Nanobody designs against a LytTR family DNA-binding domain

The target, a LytTR family transcriptional regulator DNA-binding domain-containing protein from Bacillota: MVSFPFVGGERSLDPESIIYVQTEGHRNVFFVIEGQEEMQFRIYQRLDEIERVLLPYGFIRCHRSCLVNMRYVTEVSNYLMTISTGEVFTIPRSRYQMVKKLFREYTK

The starting binder, a nanobody: QVQLVESGGGLVQAGGSLRLSCAASGFTSSIDIMAWYRQAPGKEREWVAAIIVSVNSAKYADSVKGRFTISRDNAKNTVYLQMNSLKPEDTAVYYCYVLSGSKYWGQGTQVTVSA

The two are predicted to dock like this:
């Protein structure tokens, strides 16, 4: 379990339930499958701080505004990261080789 | 031992229908996601549809919305893909995918849609 100070109150989440975190304006949005719902939680905390907490649980920073749980990633190719729920994330050229390496290490 | 067995592929004329099945067995962890992907010759594998099992939520790629339906038989751990109004561009090998602790891929079943 990991805890975050979400808008509306602090909440503990199972890291496996967190699909990805994406910047939206001044906030970051957690996309979560929890219990029997797809949910979104918003937070003012910086993505760098969120990344530090989630990195040990197999998350990857594929973009400066996006942190993805590698548990859900099915492909990394052609500068894209695809997840099993259908979302596709662009990977900047400067990050691509590092992201490919990290994903390969995760799937070992 | 985990097994994913796809069936239902074949040759069909444009405008026709096929129903793919994927029988999943041997899982010791709960199944979180069941999905279909496809890969046409010379192209990268692409996501087609998924069910998020815990919420029974179906999701579709834009290219198949309104034509394809993903469904699941809870009692048999079987996922289906009903494909209607098939087009030549739907021609591909279709792969079953399951997330359950680990990621599992089926062997694939060929779907060919002739003009």
């Amino acid at each position: 379990m990991v805890s975050f100070p979400f808008v509306g109150g602090e909440r503990s989440l199972d890291p496996e339930s967190i699909i990805y975190v994406q910047t939206e304006g001044h906030r970051n949005v957690f996309f979560v499958i929890e219990g029997q719902e797809e949910m979104q939680f918003r937070i003012y905390q910086r993505l760098d701080e969120i990344e530090r907490v989630l990195l040990p649980y197999g998350f990857i920073r594929c973009h400066r505004s996006c942190l993805v749980n590698m548990r859900y990633v099915t492909e990394v190719s052609n500068y894209l990261m695809t997840i099993s729920t259908g979302e596709v994330f662009t990977i900047p050229r400067s990050r691509y080789q590092m992201v490919k390496k990290l994903f390969r290490e995760y799937t070992k | 031992q985990v097994q994913l067995v796809e069936s239902g592929g074949g040759l069909v004329q444009a405008g026709g229908s096929l129903r793919l099945s994927c029988a999943a067995s041997g899982f010791t962890s709960s199944i979180d996601i069941m999905a279909w992907y496809r890969q046409a010759p010379g192209k990268e594998r692409e996501w087609v549809a998924a069910i998020i099992v815990s919420v029974n939520s179906a999701k579709y790629a834009d290219s198949v919305k309104g034509r394809f339906t993903i469904s699941r038989d809870n009692a048999k751990n079987t996922v289906y893909l009903q494909m209607n109004s098939l087009k030549p561009e739907d021609t591909a090998v279709y792969y079953c995918y399951v997330l359950s602790g680990s990621k599992y891929w089926g062997q694939g079943t060929q779907v060919t849609v002739s003009a």

All structures and binding outcomes described here are computed, not measured. Residues are numbered sequentially along each chain, with no antibody numbering scheme.

The site on the target takes in a helical turn at Met70 to Tyr72, the stretch from Val73 to Asn78, the strand and loop segment from Thr82 to Glu87, and a flank formed by Ile33 and Gly35 to Glu38. The binder's CDR1 and CDR3 meet the target around Arg71, Tyr72, Thr74 and Ser84, while CDR2 lies against the flank. Binder framework residues Tyr37, Glu44, Arg45, Trp47 and Trp105 also make contact. Both chains have an Ile33, and every change named below is in the binder.

Trial 1. As a variant of the starting design, Lys103Gln is predicted to be a stronger binder. In CDR3, Lys103 hydrogen bonds to the backbone of target Met70 and Val73 and lies against Arg71. The glutamine keeps the Val73 bond and takes the Arg71 backbone as its other partner. A shorter, neutral amide may suit this spot because it can bond to backbone without bringing a positive charge next to the target's arginine. The gain comes even though binder Glu44 loses its contacts with target Asn78, and the variant becomes the current lead.

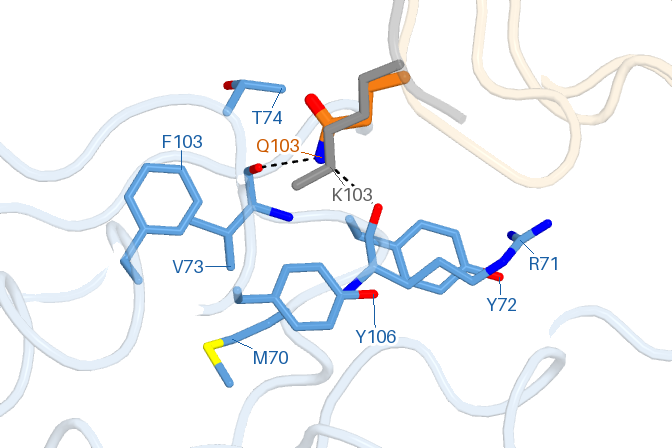
Lys103Gln beside target Met70 to Thr74, with the old side chain in gray, the new one in orange and target residues in blue. Each close-up shows one of several predicted models, with close polar atoms joined by dashes; the text counts only contacts that most of the models share.

Trial 2. After Tyr97Phe, the predicted affinity is lower than that of the current lead. Tyr97, at the base of CDR3, rests on target Thr74 and Ser84, and phenylalanine rests on the same pair, so the contacts do not explain the loss. Only the hydroxyl is removed, which suggests that a polar tip is useful on a ring that meets two hydroxyl-bearing residues. Tyr97 stays.

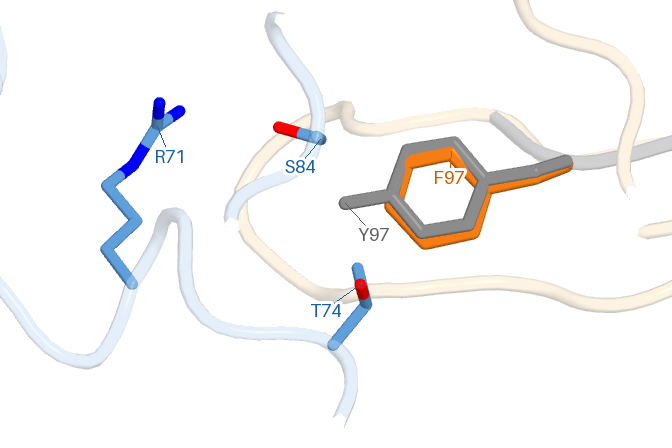
Tyr97Phe with target Arg71, Thr74 and Ser84.

Trial 3. The computed binding call for Tyr97His is a large loss. Histidine still sits against target Thr74, but trades the packing on Ser84 for a hydrogen bond, while binder Lys59 picks up contact with target Thr85. The smaller ring probably covers this surface less well. Taken with phenylalanine, it suggests that the position needs both the size and the hydroxyl of tyrosine, which is retained.

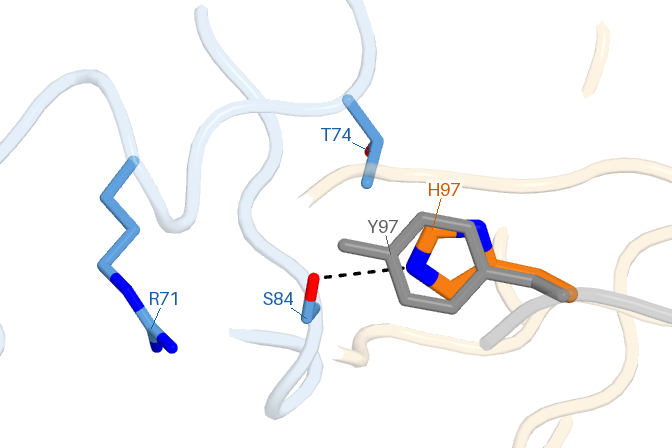
Tyr97His with target Arg71, Thr74 and Ser84.

Trial 4. The modelled effect of Ser54Gly on binding, judged against the current lead, is about neutral. Ser54 in CDR2 hydrogen bonds to the backbone of target Gly35, whereas glycine only grazes Gly35 and Gln36. The bond appears to be worth little, perhaps because water can replace it easily at a loop. The change is not carried forward.

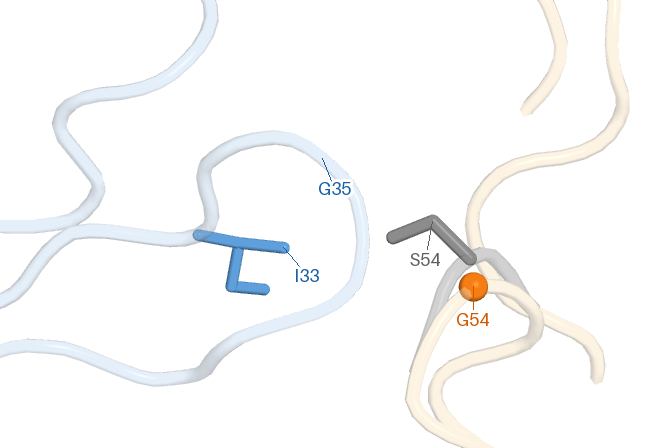
Ser54Gly near target Ile33 and Gly35.

Trial 5. As a variant of the current lead, Asp32Tyr/Ile33Leu/Ser54His is predicted to be a much weaker binder. In the lead, CDR1 residue Asp32 forms a salt bridge with target Arg71, binder Ile33 nestles against target Tyr72 and Ser84, and Ser54 bonds to the target's Gly35 backbone. The variant cannot be placed reliably on the target, so its contacts are unknown. It removes a charge partner, reshapes a hydrophobic contact and enlarges a small loop residue, and any of these could be responsible. All three are dropped.

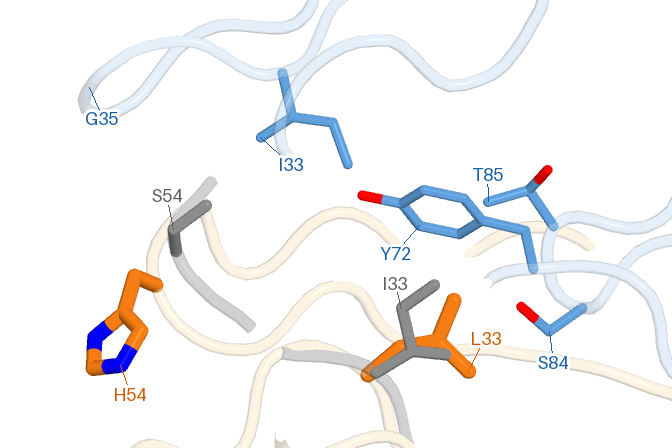
Ile33Leu and Ser54His, laid onto the earlier design's pose, with target Ile33, Gly35, Tyr72, Ser84 and Thr85.

Trial 6. After Ile52Asn/Ser54Gln/Val55Lys, the expected affinity is much lower. All three positions are in CDR2, where Ile52 packs against target Ile33, Glu38 and Thr85, Ser54 bonds to the Gly35 backbone, and Val55 lies along Gln36 to Glu38. No dependable bound arrangement emerges for the variant. A lysine might seem a natural partner for the target's glutamates, but the set also turns two branched hydrophobic side chains into polar ones, which may cost more than any charge pairing returns. The individual effects cannot be separated, and the lead is unchanged.

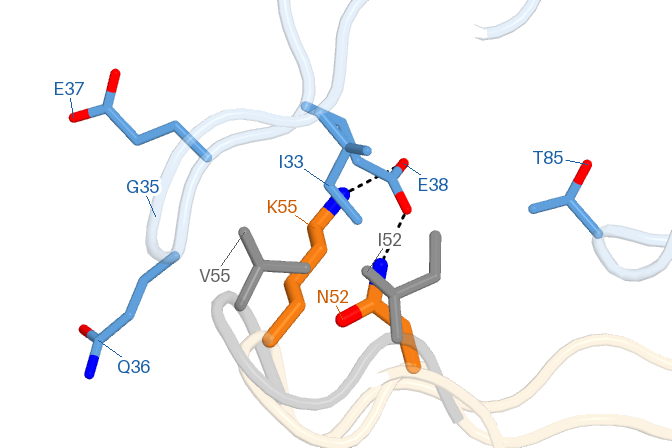
Val55Lys and Ile52Asn with target Ile33, Gly35 to Glu38 and Thr85.

Trial 7. The predicted binding call for Ala35Asn/Tyr97His/Gly101Gln is a large loss. In the lead, Ala35 in CDR1 only brushes target Ser84, Tyr97 covers Thr74 and Ser84, and Gly101 in CDR3 is just within reach of Arg71. The variant's position on the target is uncertain. Tyr97His is heavily penalized by itself in trial 3 and may be enough to account for this, so little can be concluded about the other two changes. None is kept.

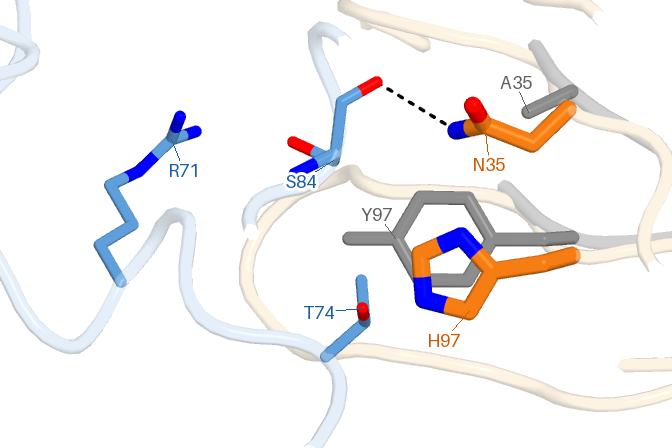
Tyr97His and Ala35Asn with target Arg71, Thr74 and Ser84.

Trial 8. The computed effect of Lys59Tyr on binding, judged against the current lead, is a large reduction. Lys59 in CDR2 forms a salt bridge with target Glu38, and with tyrosine in its place the complex has no convincing pose. A rigid, neutral ring cannot reproduce that charge pair and may also be too bulky here. Since this is a single change, it points to the lysine as an important anchor, and Lys59 stays.

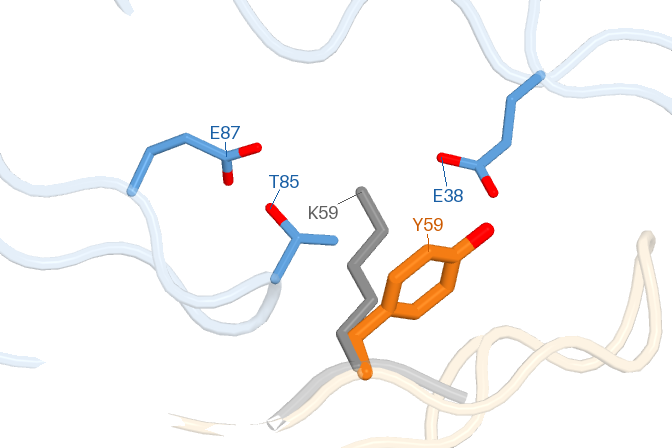
Lys59Tyr, laid onto the earlier design's pose, with target Glu38, Thr85 and Glu87.

Trial 9. As a variant of the current lead, Asp32Arg is predicted to be a weaker binder. The charge reversal gives up the salt bridge to target Arg71. The new arginine reaches target Glu16 instead, making a salt bridge, a backbone hydrogen bond and packing contact, and it also hydrogen bonds to Tyr72. The backbone of binder Gly101 gains a bond to target Arg71. These additions evidently fall short, possibly because a long, flexible side chain is costly to fix in place and its charge is unwelcome near Arg71. Asp32 is retained.

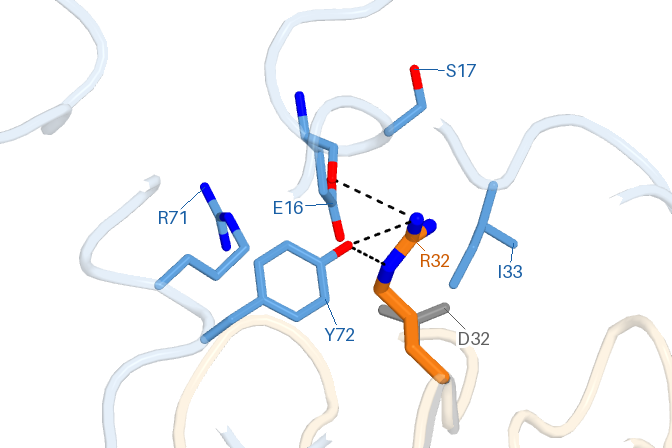
Asp32Arg with target Glu16, Ser17, Arg71 and Tyr72.

Trial 10. After Ile33Glu, the modelled affinity is much lower. Binder Ile33 provides a nonpolar contact with target Tyr72 and Ser84. With glutamate there, the binder adopts a different pose, in which the new residue forms a salt bridge with target Arg27 and both bonds to and packs against Tyr44. Those contacts belong to another arrangement and add nothing to the original interface. The likely reason is that the isoleucine's niche offers no compensation for burying a charge. The change is rejected.

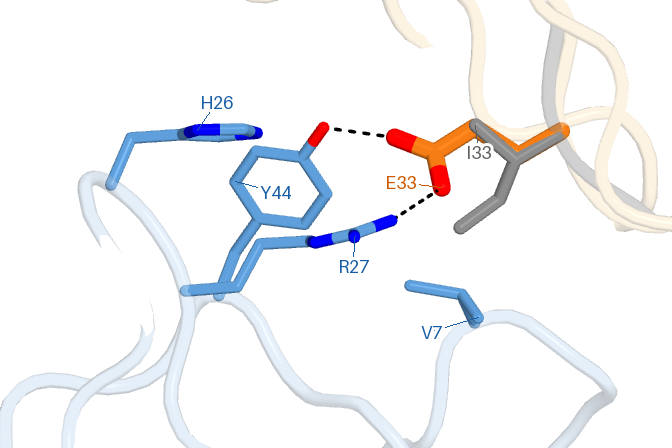
Ile33Glu, with the old binder laid onto the new pose, near target Val7, His26, Arg27 and Tyr44.

Trial 11. The predicted binding call for Val55Ile/Gly101Arg/Gln103Lys is a loss. Ile55 covers target Gln36 to Glu38 as valine does, and Arg101 finds no lasting partner. Lys103 returns to the backbone of target Met70 and Val73 and lies against Arg71. Elsewhere, the backbone of binder Ser100 gains a bond to target Arg71 and binder Glu44 touches target Asn78, but binder Ser57 loses its bond to target Glu38. Undoing the change from trial 1 is a plausible cause, although this combination does not isolate it. The lead remains as it is.

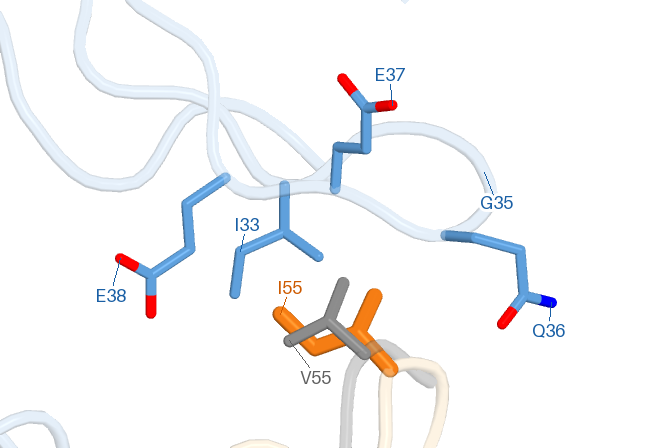
Val55Ile with target Ile33 and Gly35 to Glu38.

Trial 12. The expected effect of Gln103Arg on binding, judged against the current lead, is a large reduction. Like lysine, arginine hydrogen bonds to the backbone of target Met70 and Val73, and it lacks glutamine's bond to the Arg71 backbone. Both long, positive side chains therefore choose the same partners and fare worse than the amide. Repulsion from target Arg71 could contribute, and the bulkier guanidinium group may be harder still to accommodate. Gln103 stays.

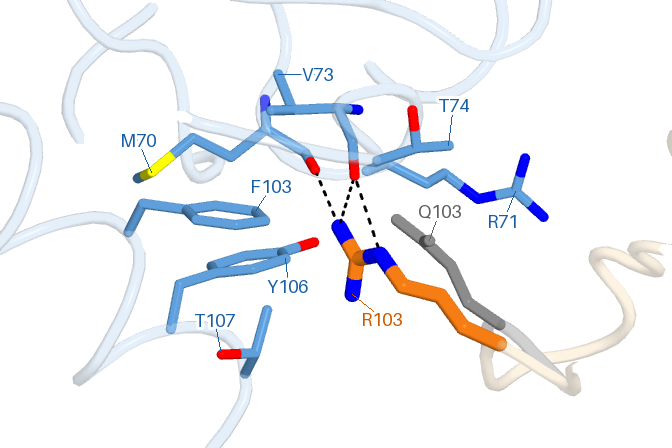
Gln103Arg with target Met70, Arg71, Val73, Thr74, Phe103 and Tyr106.

Trial 13. As a variant of the current lead, Leu99Phe is predicted to be a much weaker binder. Leu99 in CDR3 fits against target Arg71 and Tyr72. An aromatic ring could in principle stack with either, yet the variant settles into no trustworthy pose. Since both side chains are hydrophobic, the problem is probably size or shape, with too little room for a flat, rigid ring. Leucine is retained.

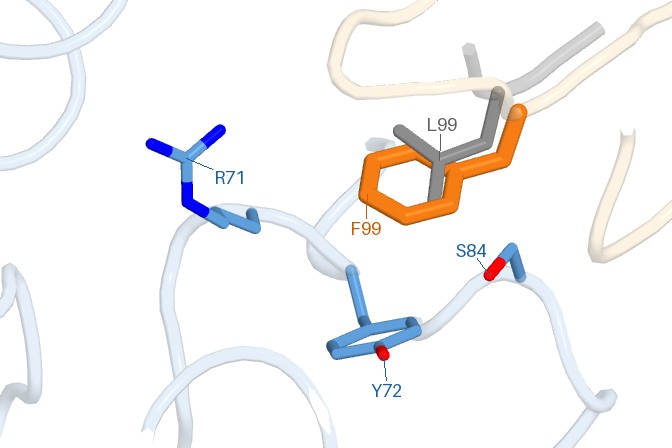
Leu99Phe with target Arg71, Tyr72 and Ser84.

Trial 14. After Gly101Arg, the computed affinity is higher. Gly101 makes only a glancing contact with target Arg71, and the arginine has no persistent contact with the target, so direct interaction does not explain the gain. The backbone of neighboring binder Ser100 now hydrogen bonds to target Arg71, as it also does in trial 11, and binder Lys59 packs against target Thr85. Replacing a flexible glycine may steady CDR3 in a useful conformation. This variant, carrying Gln103 and Arg101, becomes the current lead.

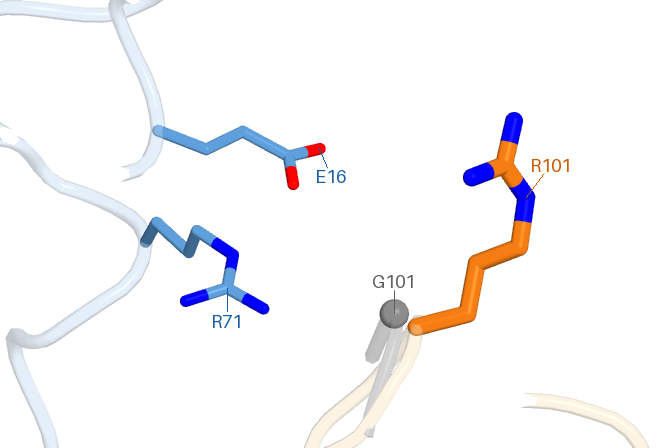
Gly101Arg near target Glu16 and Arg71.

Trial 15. The modelled binding call for Ile52Leu/Ala58Lys/Gln103Lys is a loss. Leu52 meets target Ile33, Glu38 and Thr85 just as isoleucine does, and position 58 in CDR2 stays clear of the target with either side chain. The visible difference is at Lys103, which again exchanges the bond to the target's Arg71 backbone for one to Met70. That makes it the leading suspect, though a poorer fit of leucine cannot be excluded. The set is not adopted.

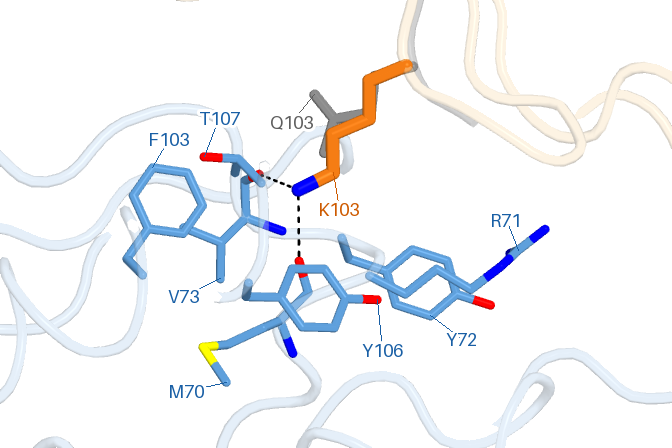
Gln103Lys with target Met70 to Val73, Phe103 and Tyr106.

Trial 16. The predicted effect of Ile33Phe on binding, judged against the current lead, is a large reduction. Phenylalanine preserves the nonpolar character of the binder residue that meets target Tyr72 and Ser84, but no reliable complex results. Together with the glutamate in trial 10, this suggests a niche that needs a side chain both hydrophobic and compact. Binder Ile33 stays.

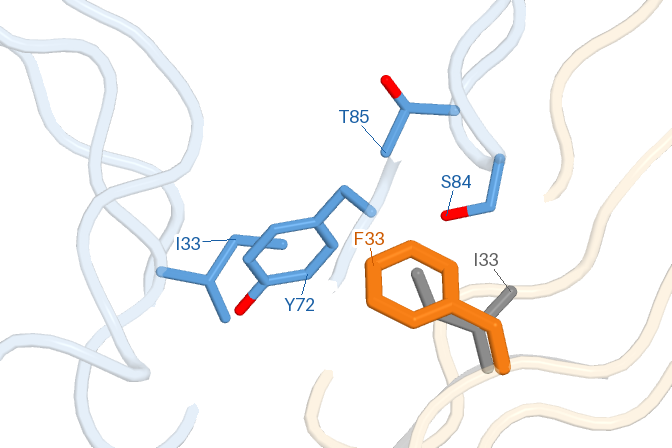
Binder change Ile33Phe with target Ile33, Tyr72, Ser84 and Thr85.

Trial 17. As a variant of the current lead, Gln103Lys is expected to be a weaker binder. Lysine once more bonds to the backbone of target Met70 and Val73 and leans on Arg71, in place of glutamine's bonds to the Arg71 and Val73 backbone. Made alone, the change shows that the preference for glutamine holds with Arg101 present. It also supports the inference that Lys103 contributes to the losses in trials 11 and 15. Gln103 is kept.

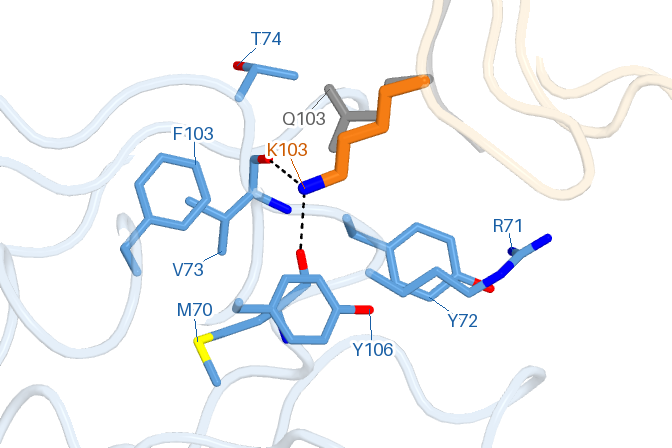
Gln103Lys with target Met70 to Thr74, Phe103 and Tyr106.

Trial 18. After Val55Thr/Ala58Lys/Ser102Arg, the predicted affinity is higher. Threonine keeps valine's branched shape and the current lead's packing on target Gln36 and Glu37, while adding a hydroxyl that may suit those polar neighbors. Neither position 58 in CDR2 nor position 102 in CDR3 holds a stable contact with the target, before or after. Their added positive charge might complement the site's glutamates at a distance, but the contacts do not explain the gain and no single change can be credited. All three enter the current lead.

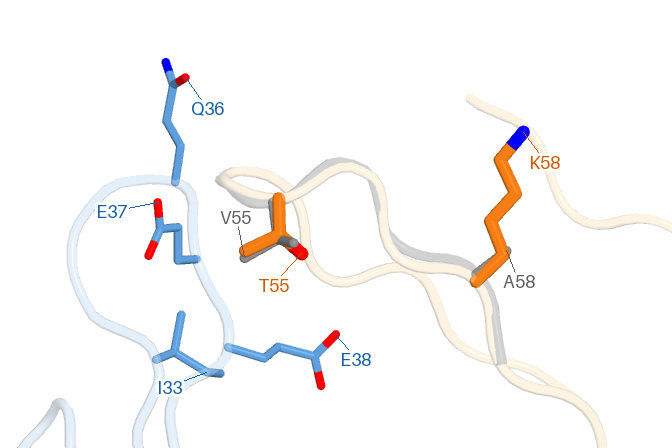
Val55Thr and Ala58Lys with target Ile33 and Gln36 to Glu38.

Trial 19. The computed binding call for Ile33Leu/Ile52Tyr/Leu99Arg is a large loss. The set alters three aliphatic contacts at once: binder Ile33 on target Tyr72 and Ser84, Ile52 on target Ile33, Glu38 and Thr85, and Leu99 on target Arg71 and Tyr72. The variant has no well-defined placement on the target. Tyrosine may crowd the CDR2 contact, and arginine would put a positive charge beside target Arg71, but the blame cannot be divided. The lead is unchanged.

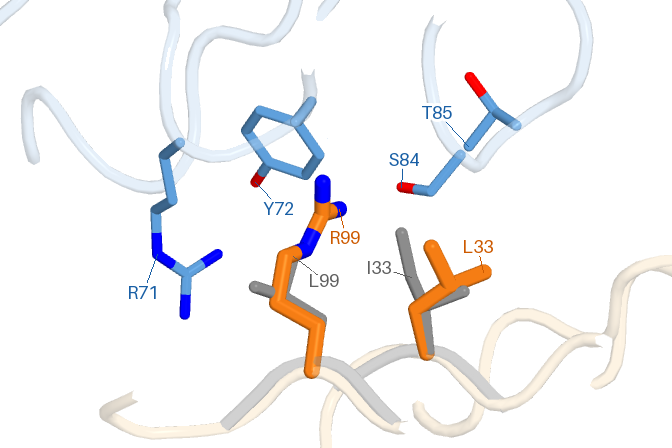
Leu99Arg and Ile33Leu, laid onto the earlier design's pose, with target Arg71, Tyr72, Ser84 and Thr85.

The best design overall is the lead from trial 18, which differs from the start by Val55Thr/Ala58Lys/Gly101Arg/Ser102Arg/Lys103Gln. It is predicted to bind far better than the starting nanobody, and its interface is modelled with confidence.

Final sequence: QVQLVESGGGLVQAGGSLRLSCAASGFTSSIDIMAWYRQAPGKEREWVAAIIVSTNSKKYADSVKGRFTISRDNAKNTVYLQMNSLKPEDTAVYYCYVLSRRQYWGQGTQVTVSA

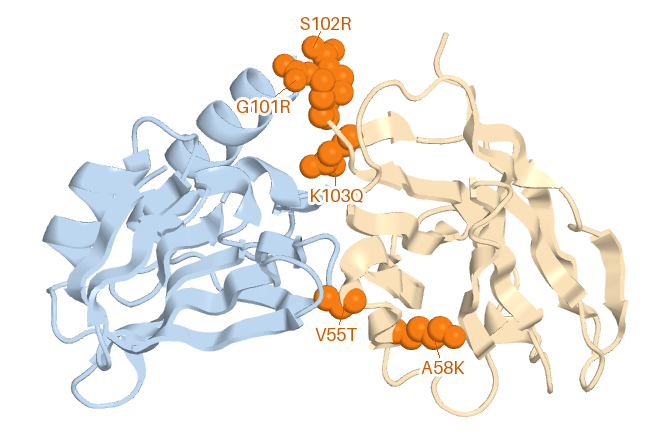
The whole final complex, with the target in pale blue, the binder in pale orange and the side chains that differ from the start as orange spheres.

For this target, the predictions favor compact aliphatic side chains at binder positions 33 and 99 against target Tyr72 and its neighbors, and tyrosine at 97 over target Thr74 and Ser84. They favor two charge pairs, binder Asp32 with target Arg71 and binder Lys59 with target Glu38, along with a neutral glutamine at 103 that bonds to the target's Arg71 and Val73 backbone. Isoleucine at 52 is the safest choice, although it is only ever replaced in combination. The binder's framework also carries the interface, with Tyr37 and Trp105 on target Thr74, Arg45 paired with target Glu75, and Trp47 on target Ser84 to Gly86, but none of these is varied.

The predicted room for change lies at the edges. Binder position 54 tolerates glycine, arginine is favored over glycine at 101, and Thr55, Lys58 and Arg102 are favored as a group. The predictions argue against phenylalanine at 33 or 99, a negative charge at 33, a positive charge at 32 or 103, the loss of Lys59, and phenylalanine or histidine in place of Tyr97.